The target was an archaeal tRNA pseudouridine synthase: MIAFGYHGDSFHGSQIQPDIRTVEGSLKKALKKLTWWSEGCLEICSRTDAGVSVRMNLACIILPKSLIDKISPRSMIRAINDNLPVGMVAWHVKEVTSNTRARKANFRHYLYRLEAVEDWPSNPNEELFNQACSLIEGRHDFTNLCKIEGDVDPNRVIDECSPWLDSKGEIIGVSVKARAFLWNQVRRIASAISGVVSGRISLDQLMSAMENPNIPVDLGRANSDGLILWSISHDEFNIVVNKNTINEINFTKRPQDPREYMRWLSLMRHEMAAFLEREWLIRLNLE

The starting binder was an 84-residue miniprotein: SGDYNNLTDEEVEATDAAFKAEIKGYRKQEKALIKQIEAAIAAGGEDGENTPEAKRLRRELAAVKEKHAPVTDELLRHNPTDSN

Modelled complex:
Amino acid sequence: MIAFGYHGDSFHGSQIQPDIRTVEGSLKKALKKLTWWSEGCLEICSRTDAGVSVRMNLACIILPKSLIDKISPRSMIRAINDNLPVGMVAWHVKEVTSNTRARKANFRHYLYRLEAVEDWPSNPNEELFNQACSLIEGRHDFTNLCKIEGDVDPNRVIDECSPWLDSKGEIIGVSVKARAFLWNQVRRIASAISGVVSGRISLDQLMSAMENPNIPVDLGRANSDGLILWSISHDEFNIVVNKNTINEINFTKRPQDPREYMRWLSLMRHEMAAFLEREWLIRLNLE
Amino acid sequence: SGDYNNLTDEEVEATDAAFKAEIKGYRKQEKALIKQIEAAIAAGGEDGENTPEAKRLRRELAAVKEKHAPVTDELLRHNPTDSN
């Protein structure tokens, strides 16, 4: 099993598509070049849309035991990375049992940088933020906070919805944890929380939208560039994760002048990319 | 051996299909009860939400949701699909 990450702007999502660079396609190509590919050898833990950045996704790769025993973990990571595009990096590998399922994680942890949402206020009310999070936590029908596709059951349990605080204790985003998320669910949660905190929607409107899933309500969908898949908890993949790093961030504050906003969005993307690169380098140096 | 899974793809699909069929049944019952609740509220005038019929139907809906929830949890425990 490998842990790997990628920049969202380098890929058109995680799933293979014709004539388009994708995360799964890039992994397959690397494994074929190494002569390590076999049909059905690759399982990826989480799917991500175009523009979503990832610190930690997981993949199971079925390899011959003789290969696993001959190549050190460090050499395996180097071989994979030598064949990956620049915007993608494998940073940990562990031998797991042959029946391990990559998708069978305990939970996924997403972060959304709410400052990237247009209506996000310069002085967010913490009490109102926590009230919006409390409505979202727990078991709900999330039909109004996801994209429905086919016959997918929209019932989920959000284990945690809480403020993402910077090094100064200021709210920069939202932290959400669940076993698995519906399509666009975190991006729609981000839009809904920003809407409540800005006054675009009321707490009663959010509560009503969640309690009445048969009455369609559009609470918006935040852009993918603010979203990070931060970590995955998996029983077969015990990595020590320094959770304090997400609270040790000193990102550039969003400007109050709307004429500077688009320049700041460009800076925001670079800062988040640099943050991920630093996280990956720390992990690569621990090998 | 490269035997990653003791179940065949057909056995995995059959298990998931059984959970999905059960969930589809509960969701159909819930939709029907929601329609009946809306009709009962409308028939009750300004106190429609507090009628015995509306309250009875809401208890029935809650009972169906209690049966539905553990089946969805079990499907996600076996085969979680994460997509953002």
């Amino acid at each position: 099993m490998i842990a790997f990450g990628y920049h969202g702007d380098s890929f058109h999502g995680s799933q293979i598509q014709p004539d388009i660079r994708t995360v799964e396609g890039s992994l397959k190509k690397a494994l074929k070049k190494l002569t390590w590919w076999s049909e059905g050898c690759l399982e990826i833990c989480s799917r991500t849309d175009a523009g979503v950045s990832v610190r930690m996704n997981l993949a199971c790769i079925i390899l011959p035991k003789s290969l696993i025993d001959k190549i050190s973990p460090r050499s395996m990571i180097r071989a994979i990375n030598d064949n990956l595009p620049v915007g993608m990096v494998a940073w940990h590998v562990k031998e797991v049992t042959s029946n391990t399922r990559a998708r069978k994680a305990n939970f996924r942890h997403y972060l959304y940088r709410l400052e990237a949402v247009e209506d996000w206020p310069s002085n967010p009310n913490e009490e109102l933020f926590n009230q919006a999070c409390s409505l979202i936590e727990g078991r709900h029908d999330f039909t109004n906070l996801c994209k429905i596709e086919g016959d997918v059951d929209p019932n989920r349990v959000i284990d945690e919805c809480s403020p993402w605080l910077d090094s100064k204790g200021e709210i920069i985003g939202v932290s959400v944890k669940a076993r698995a998320f519906l399509w666009n669910q975190v991006r729609r949660i981000a839009s809904a929380i920003s809407g409540v905190v800005s006054g675009r929607i009321s707490l009663d409107q959010l509560m009503s939208a969640m309690e009445n899933p048969n009455i369609p309500v559009d609470l918006g969908r935040a852009n993918s560039d603010g979203l990070i898949l931060w970590s995955i908890s998996h029983d077969e993949f015990n990595i020590v994760v320094n959770k304090n790093t997400i609270n040790e961030i000193n990102f550039t504050k969003r400007p109050q002048d709307p004429r500077e906003y688009m320049r700041w969005l460009s800076l925001m993307r670079h800062e988040m990319a640099a943050f991920l690169e630093r996280e990956w380098l720390i992990r690569l140096n621990l090998e | 051996s490269g035997d990653y899974n003791n179940l065949t793809d057909e056995e995995v699909e059959a298990t998931d299909a059984a959970f999905k069929a059960e969930i589809k049944g509960y969701r159909k019952q819930e939709k029907a009860l929601i329609k009946q609740i809306e009709a009962a509220i409308a028939a009750g005038g300004e106190d429609g939400e507090n009628t015995p019929e509306a309250k009875r139907l809401r208890r029935e809906l809650a009972a169906v949701k209690e049966k539905h929830a553990p089946v969805t949890d079990e499907l996600l425990r076996h085969n979680p699909t994460d997509s953002n």

The site centred on a pocket formed by target S46 to D49, R108, Y110 and A180 to V186, which held the binder's tail, D82, S83 and N84. Outside it, binder P80 rested against target R103 and K104, while the two binder helices met target D153, R139, R156 and R179. All structures and effects here were computed, not measured, by comparing predicted interfaces. Each candidate was judged against the parent, the best design up to that point.

The first candidate, S1G+R77K+S83E, was predicted to impair binding severely. Binder S1 had made no lasting contact, R77 had lain against target R179, and S83 had hydrogen-bonded through its backbone to target F181 and W183. The candidate could not be placed reliably, leaving the cause unclear, and the starting design stayed.

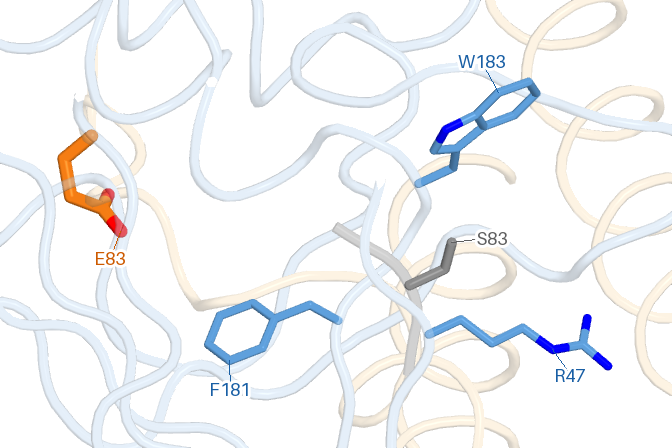
S83E near target R47, F181 and W183, overlaid on the parent's pose, with the old side chain gray, the new one orange and target residues blue. The close-ups each come from a single predicted structure, whose polar contacts are dashed; the text follows the consensus of the predictions, so the two can differ.

D9A+A69H+R77K was predicted to improve binding and became the parent. Binder position 9 made no steady contact either way. H69 kept the alanine's contact with target R139 and added a hydrogen bond to target N155. K77 still met target R179 but no longer sat close to the like charge of target K104. Either the new bond or the eased repulsion could have helped.

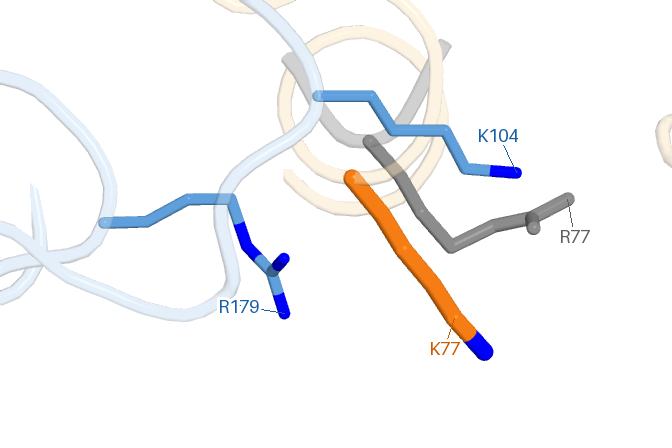
R77K with target K104 and R179.

For H69R+K77Q+P80M, the prediction was a large impairment, with no dependable placement. The substitutions removed the histidine that bonded to target N155, the lysine beside target R179 and the proline against target R103 and K104. Arginine near target R139 or a floppier tail might have been costly, but the three changes could not be separated.

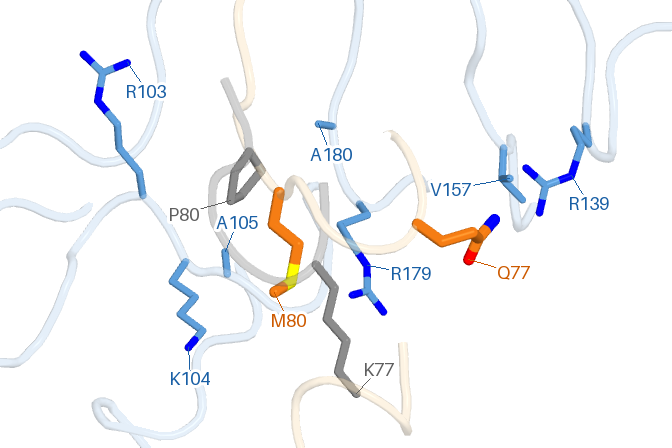
P80M and K77Q with target R103, K104, R139 and R179.

K24Y+H78R+S83A left predicted binding essentially unchanged and was not kept. Binder position 24 lost a marginal contact with target D151, and position 78 traded a backbone hydrogen bond to target R101 for a brush with target K104. A83 kept the backbone bond to target F181, suggesting that the serine hydroxyl was dispensable.

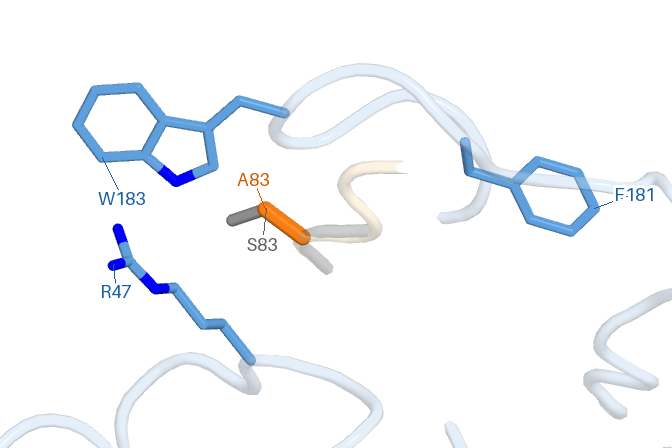
S83A with target R47, F181 and W183.

A large loss in predicted binding followed K77I+D82I+N84Y. Binder I77 still lay against target R179, but the pose shifted. D82 had hydrogen-bonded to target S46 and Y110 and formed a salt bridge with target R108; isoleucine could do neither and instead touched target R47 and E149. Y84 found new partners, including target E149 and W183, but gave up the asparagine's bonds to the backbone of target Q185 and V186. The pocket probably suited the smaller, polar pair better.

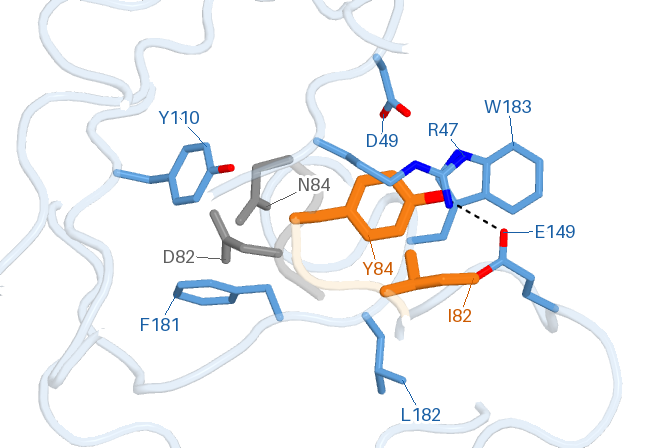
N84Y and D82I with target R47, Y110, E149 and W183, the parent overlaid on the candidate's pose.

I23L+K77L+D82S was likewise predicted to impair binding greatly. Binder L23 preserved the contact with target D153, while L77 only grazed target K104 and R179. S82 held its bonds to the target backbone but lost those to S46 and Y110 and the R108 salt bridge. The missing carboxylate was the likeliest cause, and a new salt bridge from binder K24 to target D151 did not compensate.

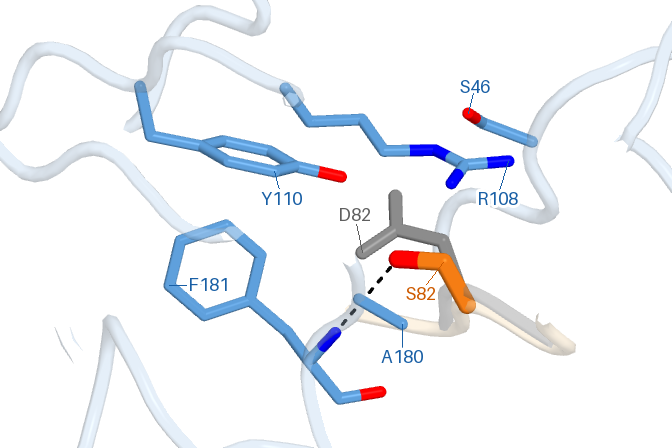
D82S with target S46, R108, Y110, A180 and F181.

With P80Q+D82N+N84T, predicted binding fell sharply and no credible complex emerged. Asparagine kept the shape of binder D82 without the charge that had paired with target R108. The proline against target R103 and the asparagine that bonded to target Q185 and V186 went too, so the result did not isolate that charge.

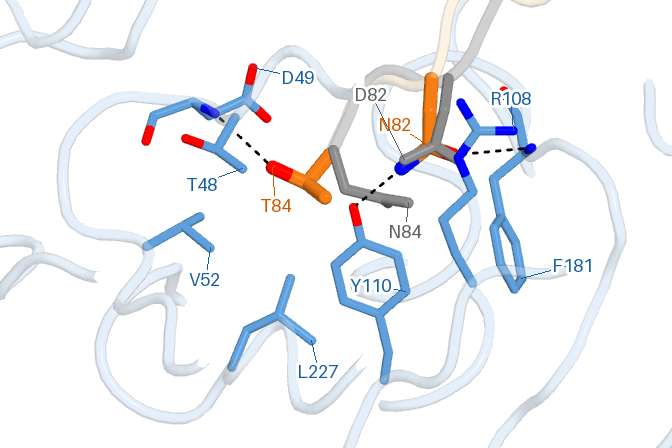
N84T and D82N with target D49, R108, Y110 and F181.

N5Y+K24Y+L76E was predicted to weaken binding markedly, and its position on the target was uncertain. Binder N5 had hydrogen-bonded to target K104, and L76 had leaned on target R156. Since K24Y had appeared in a neutral candidate, suspicion fell more on the other two substitutions.

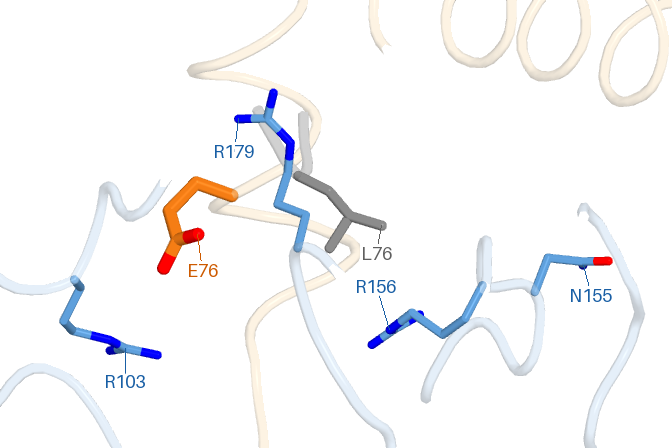
L76E with target R103, N155, R156 and R179.

H69Y+D73E was predicted to impair binding. Binder Y69 touched target R139 and N155 but lacked the histidine's hydrogen bond to N155. E73 retained the salt bridge with target R139 and also reached target V157. The lost bond or the longer acid's extra flexibility may have outweighed that added contact.

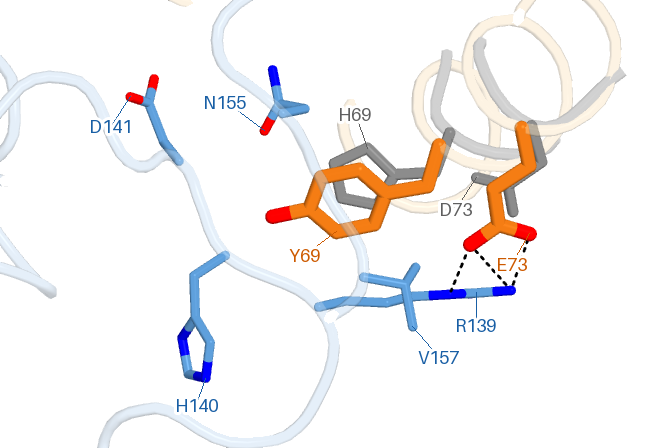
H69Y and D73E with target R139, N155 and V157.

L76E+H78L+S83E was predicted to improve binding, and it replaced the parent. Binder E76 added a salt bridge with target R156, and L78 kept the backbone bond to target R101. E83 lay against target R47 and W183 and paired with R47, though close to the like charge of target D49. Binder D3, Y4 and P80 gained backbone bonds to target K104, R101 and R103, respectively, while K77 left target R179. L76E and S83E had each appeared in a much poorer candidate, so those losses probably depended on the accompanying sequence.

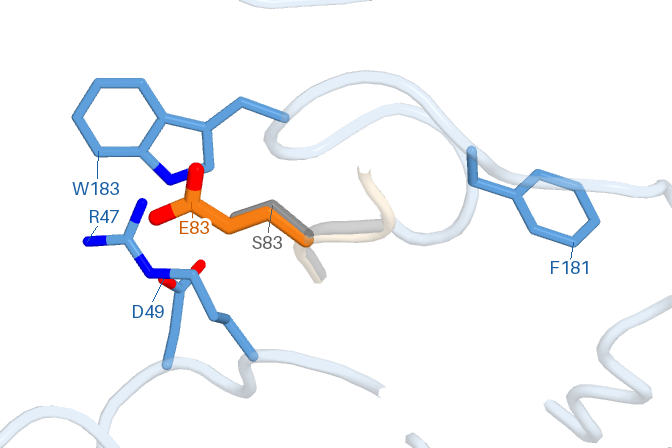
S83E with target R47, D49, F181 and W183.

L78F+D82N+N84D brought a steep predicted impairment and no trustworthy pose. Binder position 78, which had bonded to target R101 through its backbone, became bulkier. The charge facing target R108 was again removed, and aspartate at binder position 84 lacked the amide that could donate hydrogen bonds to the target backbone. Either tail change could plausibly have unseated the binder.

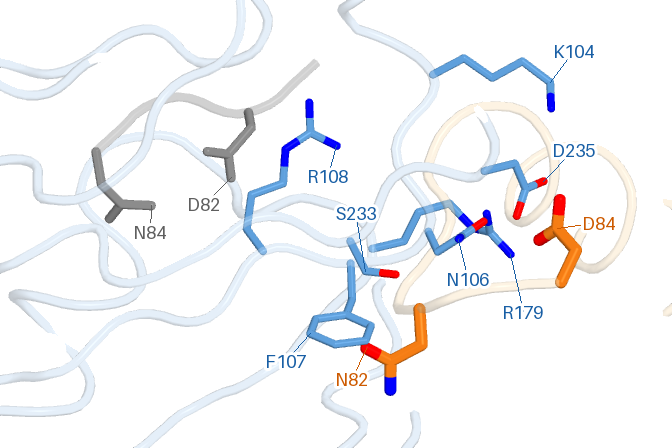
N84D and D82N, overlaid on the parent's pose, with target K104, F107, R108 and R179.

Binding was predicted to suffer badly with V12Y+I34L+N79K. Binder L34 made fuller contact with target P213 and N214, and position 79 remained marginal near target R103. Y12, however, lost the valine's contact with target R101, and the backbone bonds from binder D3, Y4 and N5 to target K104, R101 and N99 disappeared. The larger ring may have dislodged the binder's N-terminal loop.

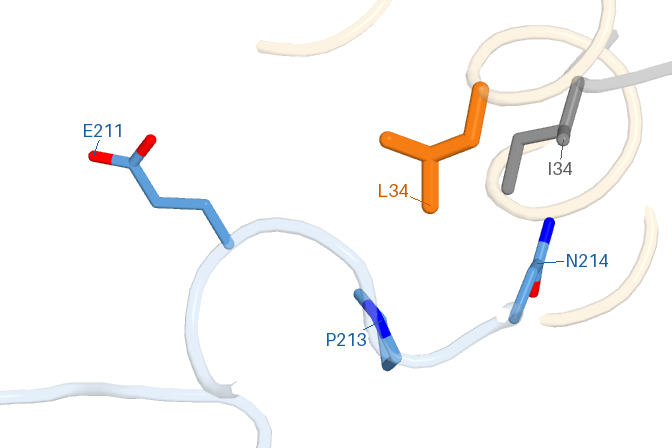
I34L with target E211, P213 and N214.

E76L+E83R was predicted to improve binding and was carried forward. Restoring binder L76 gave up the salt bridge with target R156 but kept the contact. R83 still lay against target R47 and W183, and now formed salt bridges with target D49 and E149. Pairing with both acids plausibly outweighed sitting beside the positive R47, although the reversion may also have contributed. Binder N84 regained contact with target L227, while P80 and T81 lost bonds to target R103.

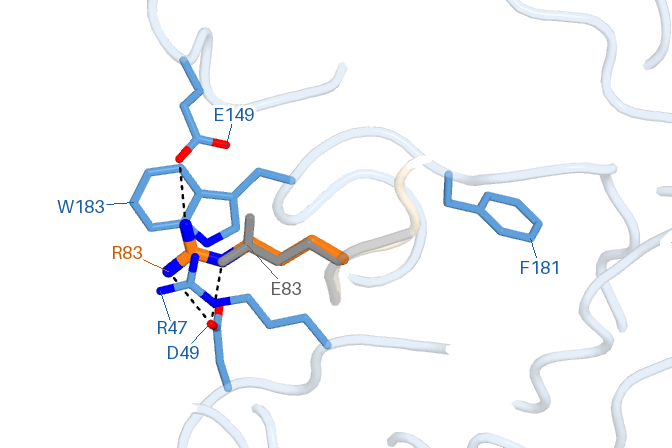
E83R with target R47, D49, E149, F181 and W183.

I23Y+H69W+D73Q was predicted to reduce binding. Binder Y23 added a hydrogen bond to the backbone of target D151, and W69 spread across target R139, N155, R156 and V157. Yet the histidine's bond to N155 was gone, and Q73 lost the salt bridge with R139, which binder E66 took up. As with tyrosine at position 69, a larger ring did not seem to make up for the polar contact.

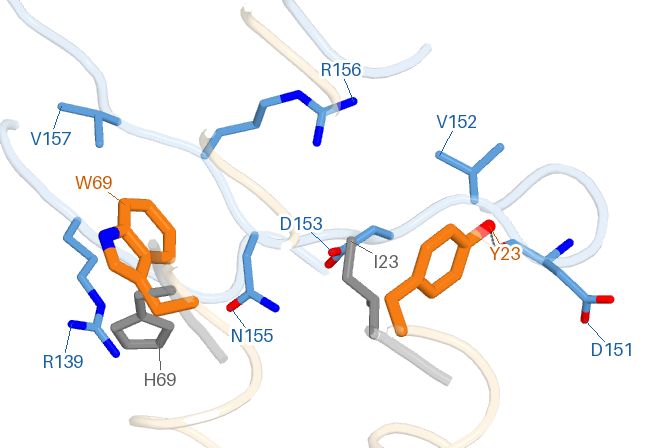
H69W and I23Y with target R139, D151, D153, N155 and R156.

H68R+L78N+D82E was predicted to impair binding heavily. Binder R68 exchanged a hydrogen bond with target D153 for a salt bridge, while N78 lost the backbone bond to target R101. Binder D3, Y4 and V12 also lost their contacts. E82 still bonded to target Y110 but not to S46 or F181, and the R108 salt bridge vanished, suggesting that side-chain length mattered here as well as charge.

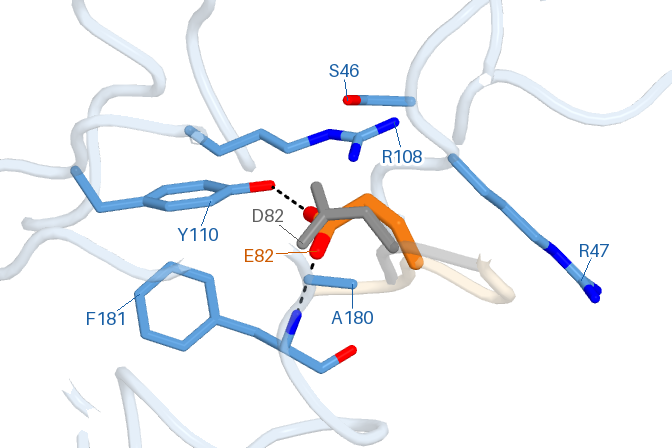
D82E with target S46, R47, R108, Y110 and F181.

The best design came from the E76L+E83R candidate and differed from the start by D9A+A69H+R77K+H78L+S83R. It had a confidently modelled interface and was predicted to bind far better than the starting design: SGDYNNLTAEEVEATDAAFKAEIKGYRKQEKALIKQIEAAIAAGGEDGENTPEAKRLRRELAAVKEKHHPVTDELLKLNPTDRN

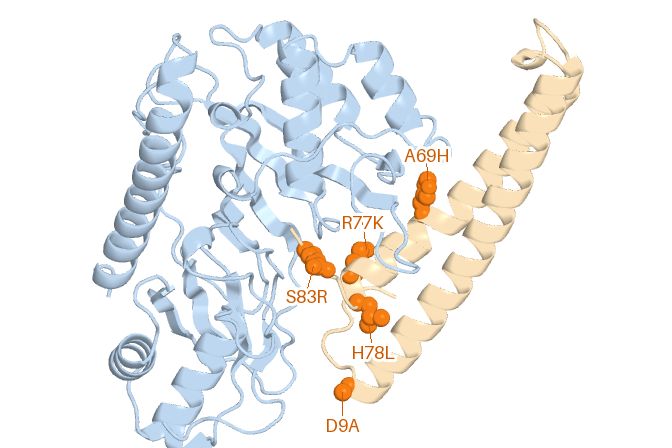
The final complex, with the target pale blue, the binder pale orange and side chains differing from the start as orange spheres.

For this target, the predictions favored a polar tail seated in the pocket: aspartate at binder position 82 for target S46, R108 and Y110, and asparagine at 84 for the backbone of target Q185 and V186. Every candidate that altered either fared far worse, though always alongside other substitutions. Position 83 was more permissive, and the best design used arginine there to reach target D49 and E149.

Outside the pocket, the predictions favored binder H69 for target N155, an acid at 73 for target R139, and I23, R27, H68 and T72 around target D153. Leucine or glutamate at 76 could serve against target R156. They also favored keeping binder P80, V12 and the N-terminal loop against the target stretch from N99 to K104, with L78 bonding there through its backbone. The changes to avoid appeared to be resizing or neutralizing binder D82, and putting large aromatic rings at binder positions 12, 69 or 84.